# Side-chain changes in an antibody Fv against aspartate 1-decarboxylase

Target, aspartate 1-decarboxylase: MQCTMLKAKLHQARVTHAELEYEGSCAIDGDLMDMAGILEYEQIQIYNIDNGERFETYAIRGEAGSKIISVNGAAAHKAQPGDRVIICAYANYTSAELINFKPSLIYMAEGNEVKGTSNAIPVQVA

Starting Fv, numbered sequentially along each chain: VH: EVQLVQSGAEVKKPGSSVKVSCKASGGTFSEYAISWVRQAPGQGLEWMGVILLSLGRLDYAQKFQGRVTITADESTSTAYMELSSLRSEDTAVYYCARAQDIITWSALGYWGQGTLVTVSS VL: NFMLTQPHSVSESPGKTVTISCTRSSGEIGGYSVQWYQQRPGSAPTTVIYRNKNRPSGVPDRFSGSIDSSSNSASLTISGLKTEDEADYYCQSLGNGIWYVVFGGGTKLTVL

Co-folded model of the target and the binder:
């Protein structure tokens, strides 16, 4: 059995640029990609908290340390600078890999700083 | 201030195992990656692996996969590296290093003093 | 996988400036943070530059780091050389998307 699981998320990152004329992609600060384990050219899902749009694209490396989050090409119609987004990478896992599976959860603060990390979301209380 | 204090030098026979400890102080232990790096006499630095408790990450360099075990005890703020099936070429100084900051796990900001492991018959 | 290539040795006179290069074999260097470590004989490494150009507290401002996209390289520049700067220097970076660290081969700096 294989399941598609949340490999990593950047929770509430801020879009810094929307570049309609740049080659289609999402540029992400290389330090953030490395922390999350997101590969260059990996498919990502982006959920825009501020406007409700959901779309997929591929990640490219932005300048390490710049804190860039740039939505490029057609994706620039789905987000604008200042929008809060959740950036997720998903992967397929076999039953054996799931035994020790843990997502990489990266929680963002102002200026796309990292305020904390985790490997589990607490049980939601009713 | 961040400080990493490692266990003392060891002399080991081929085929045995060694376990080196690294006690970290300063900051929250679980939030920062701890890497292990070794240096054979007259040689450069060689990365062995990393642990980061907050993400549940544990990664080994392929060269050491199957022989190295990295663990950590949050209650004592201590990381451990165990290398098994020792050979003479494993003679080296073994360092632990803590990440400079949360975002850059691979930036080794703080280094332990090193632990000499000598493997001789 | 990738490699970081450094010169084996460099030398320069006290008071002068030296630059140590670190060339990345694949992947654009600007997308990956580069660190520089100093190691004096018999001592543990210490960090002199992290995230391309940042100095840890206590590192003199005569140490600086830079990135050159055209040559796909990082550089450590030490101005106002002092005899205490004589050491081995290692650059370090990481691979795309895999938690895997690579060190350069090291450069011996001699201060004549």

All structures and binding outcomes described here were computed, and none was measured.

## 1. VL Y32F

With VL Y32F, the modelled complex seemed about as tightly bound as the starting design, which remained the template. Either ring at this CDR-L1 position rested against target R61, suggesting that the tyrosine hydroxyl contributed little.

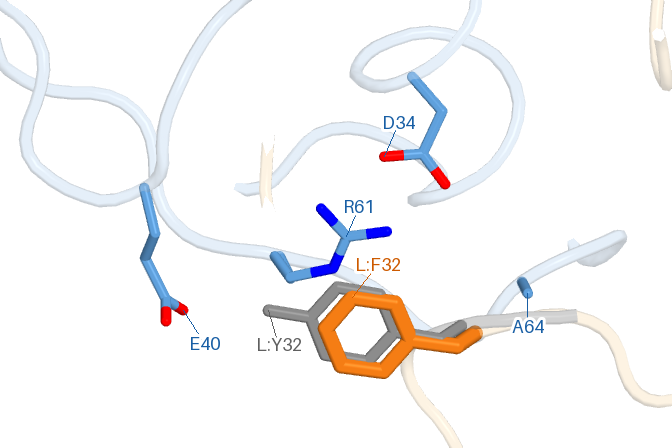
VL Y32F with target D34, E40, R61 and A64, showing the old side chain in gray, the new in orange and the target in blue. These views use one predicted model apiece and draw its polar contacts as dashes; a bond that most other predictions lack is treated as absent in the text.

## 2. VH W105K

Checked computationally, VH W105K looked like a large downgrade and was discarded. The CDR-H3 tryptophan had lain against target M35, whereas lysine only grazed D34 and M35. VH L55 also lost target I106, and VH I103 lost target D31 and L32. A flexible, charged side chain probably could not replace the broad ring supporting this largely nonpolar patch.

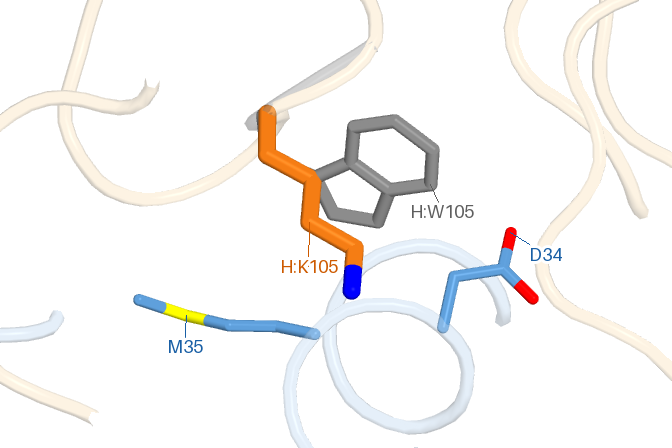
VH W105K with target D34 and M35.

## 3. VH L55F + VH I102E + VL Y32R + VL G97R

The predicted interaction of the VH L55F + VH I102E + VL Y32R + VL G97R variant lost much strength against the template, which was kept. Previously, VH L55 had contacted target S104, I106 and T117, VH I102 had met target V114, and VL Y32 and, marginally, VL G97 had met target R61. The variant could not be placed reliably on the target, so no new contacts were available to explain the loss.

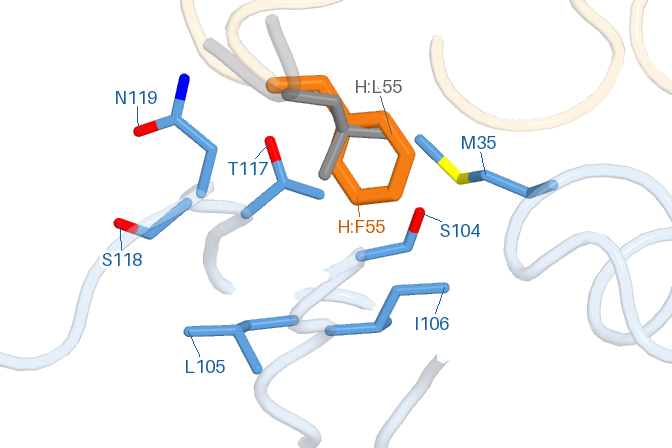
VH L55F with target M35, S104, I106, T117 and N119.

## 4. VL N52F

With VL N52F, the complex was predicted to be about as tightly bound, and the template stood. Phenylalanine turned a glancing CDR-L2 contact with target A64 into closer packing, but covering so small a side chain apparently offered little.

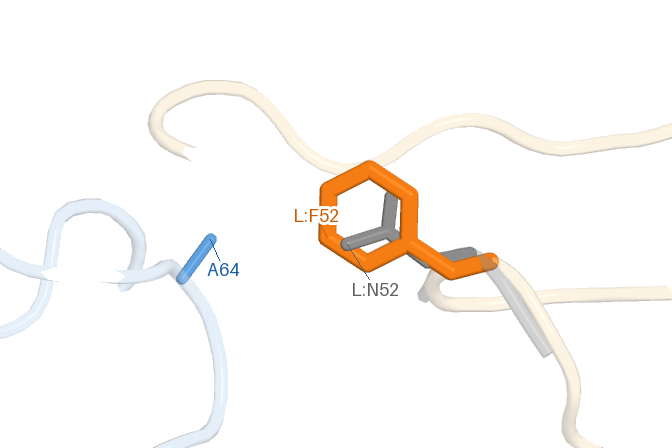
VL N52F with target A64.

## 5. VH L55H

In the computed comparison, VH L55H looked like a downgrade and was dropped. Histidine in CDR-H2 stayed against target S104 and T117 and hydrogen-bonded to S104, but lost leucine's contact with target I106. Neighbouring VH S54 also lost its hydrogen bonds to target T117 and N119. The polar ring may have gained its own bond at the expense of the loop's fit along these strands.

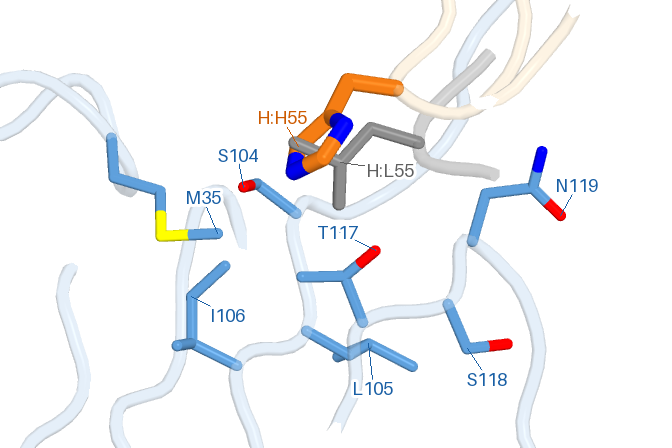
VH L55H with target S104, I106, T117 and N119.

## 6. VL I98P

The modelled interaction of the VL I98P variant gained strength, making it the new template. Proline in CDR-L3, like isoleucine, only brushed target L39, and the differences lay elsewhere. The backbones of VH L53 and L55 gained hydrogen bonds to target N119 and S104, respectively, and VH R57 bonded to the target M35 backbone, although VH L55 and I103 lost some packing. Proline restricts backbone motion and may have altered how the Fv was seated.

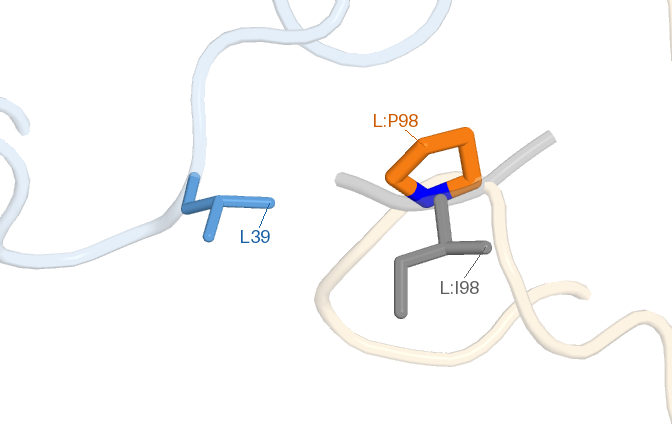
VL I98P with target L39.

## 7. VL G31E + S33H + L94S + N96D

With VL G31E + S33H + L94S + N96D, the predicted complex seemed far more loosely bound, and the changes were discarded. VL E31 kept the backbone bond to target R61, while VL H33 kept a hydrogen bond to target D31 and added packing there and at A64. In CDR-L3, however, S94 lost leucine's contact with target D34, and D96 lost asparagine's contacts with target L39 and E40. Hydrogen bonds from VH L55, R57 and W105 also disappeared. Lost packing and added negative charge near an acidic surface were plausible causes, but neither was isolated.

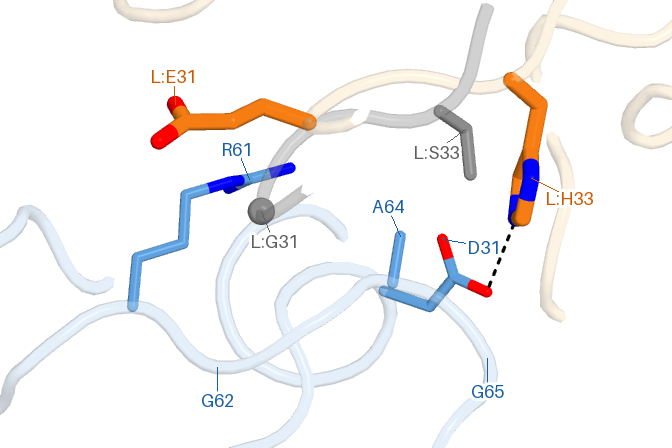
VL S33H + G31E with target D31, R61, G62 and A64.

## 8. VH L58I + VL G31T + VL Y32F + VL S33R

On modelling, VH L58I + VL G31T + VL Y32F + VL S33R looked like an upgrade and became the template. VL R33 replaced serine's hydrogen bond to target D31 with a salt bridge and lay against target D31 and A64. VL T31 kept glycine's backbone bond to target R61, adding a further hydrogen bond to it and packing against target R61 and G62. VL F32 still met R61, and VH residue 58 had no stable target contact before or after. Charge pairing by arginine and the compact, polar threonine were the likeliest contributors, though their effects could not be separated.

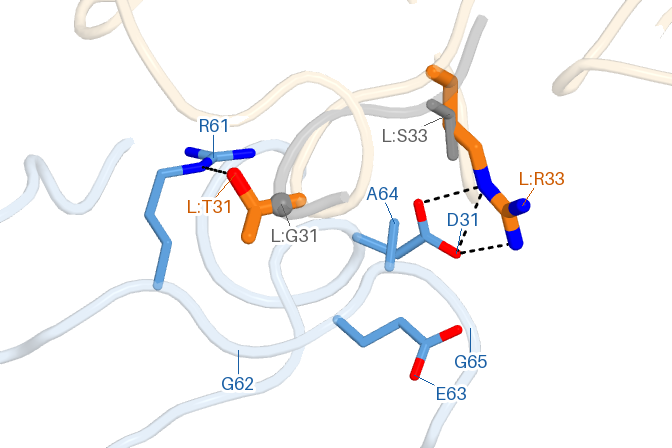
VL G31T + S33R with target D31, R61, G62 and A64.

## 9. VH L52F

The VH L52F variant roughly kept the predicted strength of the template and was not adopted. Neither side chain at this CDR-H2 position made lasting contact with the target, which probably explained the tolerance.

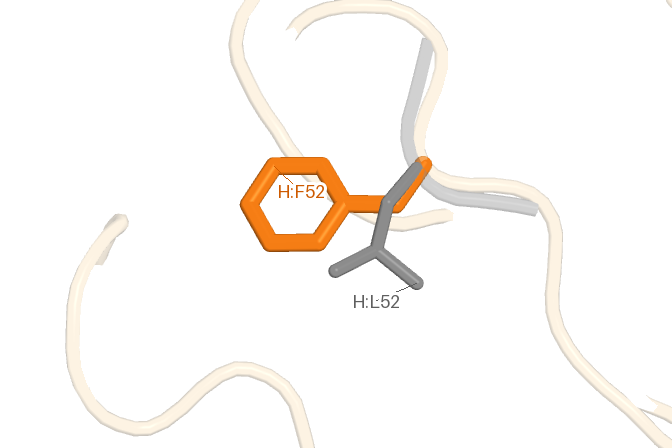
VH L52F, with no target residue near enough to be drawn.

## 10. VH T104V

With VH T104V, the modelled complex seemed about as tightly bound, leaving the template unchanged. Both similarly sized residues in CDR-H3 only skimmed target D31, so exchanging a hydroxyl for a methyl group appeared to matter little.

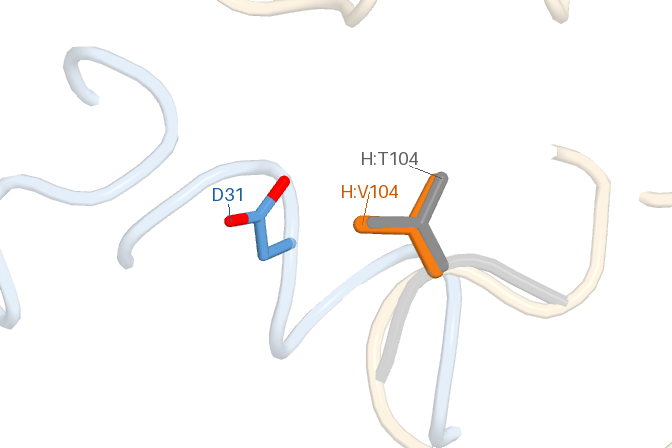
VH T104V with target D31.

## 11. VL T31L + N96H

Assessed computationally, VL T31L + N96H looked like a downgrade and was set aside. Leucine retained the backbone bond to target R61 but lost threonine's additional hydrogen bond and its packing against R61 and G62. The backbone bond between VL G30 and target A64 also went. Histidine barely reached target E40, whereas asparagine had bonded to its backbone and contacted target L39. Leucine may have been too bulky and nonpolar for its site, although either change could have contributed.

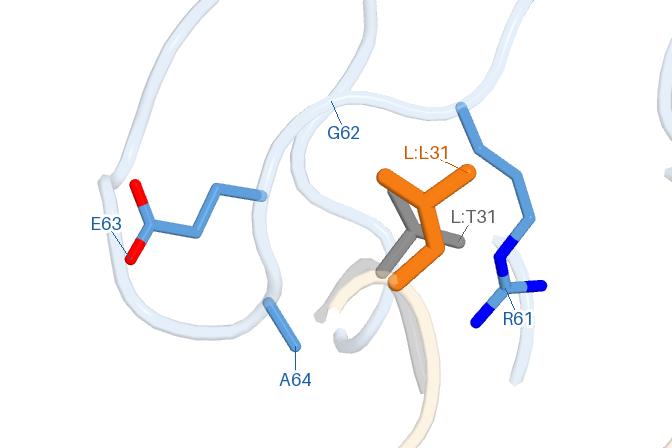
VL T31L with target R61, G62, E63 and A64.

## 12. VL R33L + P98M

The computed interaction of the VL R33L + P98M variant was far weaker than that of the template, which was retained. Leucine still met target A64 but could not pair with the charge of target D31, and a salt bridge from VL R51 to that aspartate apparently did not compensate. Methionine lost proline's slight contact with target L39, while VH L55 and R57 lost hydrogen bonds to the target. The pair probably undid both a local charge interaction and the seating associated with proline.

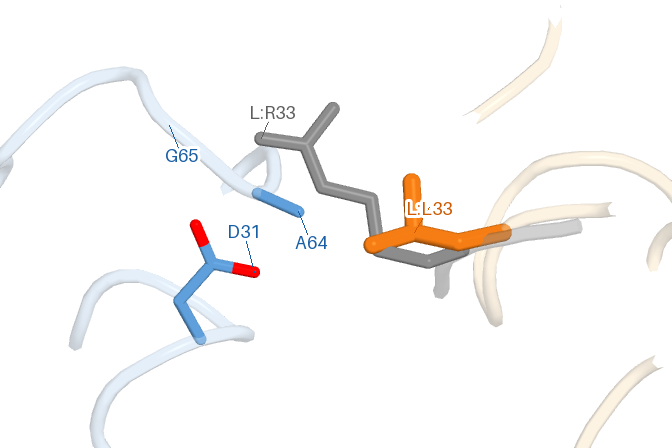
VL R33L with target D31, A64 and G65.

## 13. VL G30K + T31H + F32Y + R33M

With VL G30K + T31H + F32Y + R33M, the complex was predicted to be much more loosely bound, so the template stayed. Methionine preserved packing against target D31 and A64, but the salt bridge again passed to VL R51. Histidine lost threonine's extra bond to target R61 and its contact with target G62, while tyrosine remained against R61. VL K30 lacked the backbone bond to target A64, and VH R57 and VL N96 also lost hydrogen bonds. Packing in CDR-L1 seemed a poor substitute for its polar contacts.

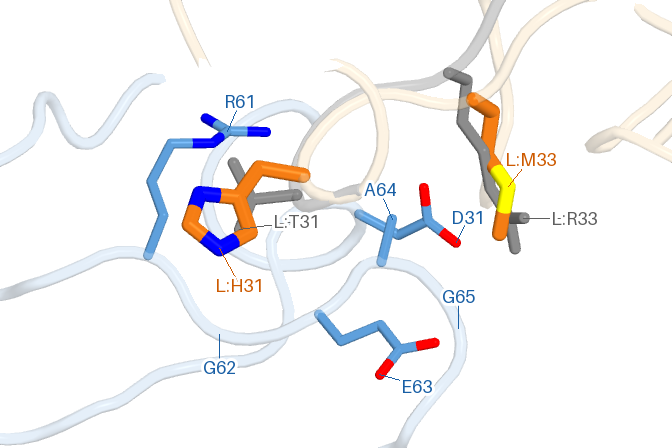
VL T31H + R33M with target D31, R61, G62 and A64.

## 14. VL G30K + N96D

In the prediction, VL G30K + N96D looked like an upgrade and was carried forward as the template. Here lysine preserved glycine's backbone bond to target A64, while aspartate gave up asparagine's contacts with target L39 and E40. The contacts did not explain the gain. Both changes had appeared in variants predicted to be far weaker, showing that a combination's outcome need not apply to each member.

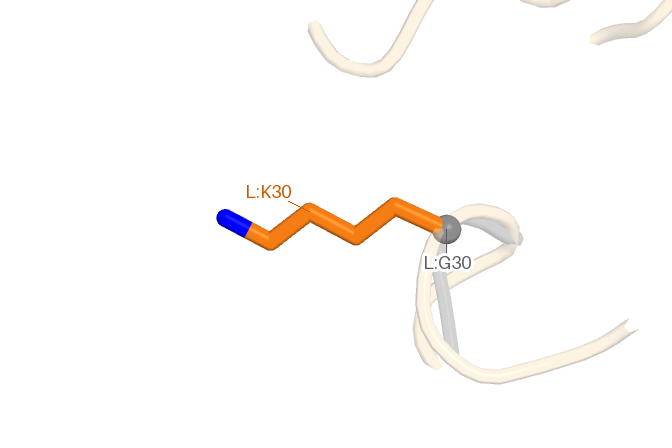
VL G30K, with no target residue close enough to be shown.

## 15. VH W105F + VL T31G

The modelled interaction of the VH W105F + VL T31G variant lost a great deal of strength, and neither change was kept. Phenylalanine rested against target D34 but lacked the ring NH that had allowed tryptophan to bond to its backbone. Glycine kept only the backbone bond to target R61, losing threonine's other contacts with R61 and G62. Each change removed a hydrogen-bonding group, and either could have driven the loss.

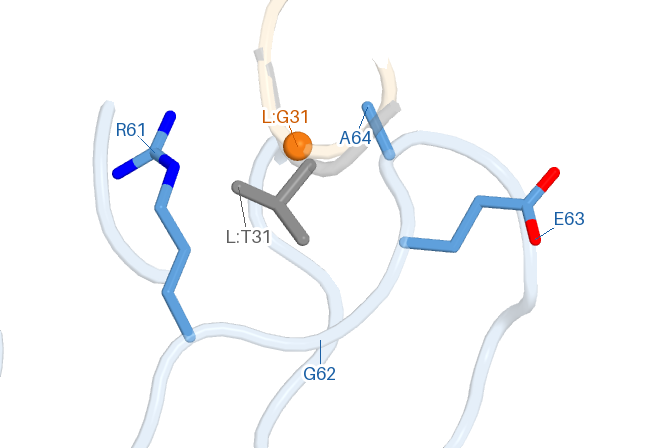
VL T31G with target R61, G62, E63 and A64.

## The final design and the target's preferences

Variant 14 was the best design overall and was predicted to bind far better than the start. It carried VH L58I and VL G30K + G31T + Y32F + S33R + N96D + I98P.

Final Fv: VH: EVQLVQSGAEVKKPGSSVKVSCKASGGTFSEYAISWVRQAPGQGLEWMGVILLSLGRIDYAQKFQGRVTITADESTSTAYMELSSLRSEDTAVYYCARAQDIITWSALGYWGQGTLVTVSS VL: NFMLTQPHSVSESPGKTVTISCTRSSGEIKTFRVQWYQQRPGSAPTTVIYRNKNRPSGVPDRFSGSIDSSSNSASLTISGLKTEDEADYYCQSLGDGPWYVVFGGGTKLTVL

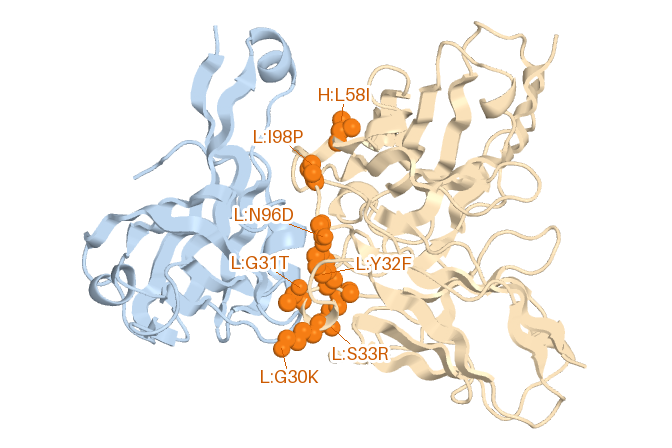
The final complex, with the target in pale blue, the binder in pale orange and side chains differing from the start as orange spheres.

In CDR-L1, the predictions favored a small hydrogen-bonding threonine at VL 31 against target R61 and G62, an aromatic ring at VL 32 against R61, and arginine at VL 33 paired with target D31. The evidence for VL 31 and 33 came entirely from combined changes. In CDR-L3, proline at VL 98 helped on its own, apparently indirectly. VL L94 and W99 lay against target D34 and G37, whereas the contacts of VL N96 were dispensable, at least alongside VL K30.

In VH, the predictions favored tryptophan at 105 beside the target helix bearing D34 and M35, and leucine at 55 against target S104 and T117. Nonpolar VH I103 covered target D31, M35 and V114, while VH L53, S54 and R57 supplied hydrogen bonds. VH 52, VH 104 and VL 52 tolerated the changes tried without benefit. The models disfavored lysine at VH 105, histidine at VH 55, and every combination that removed VL T31 or R33.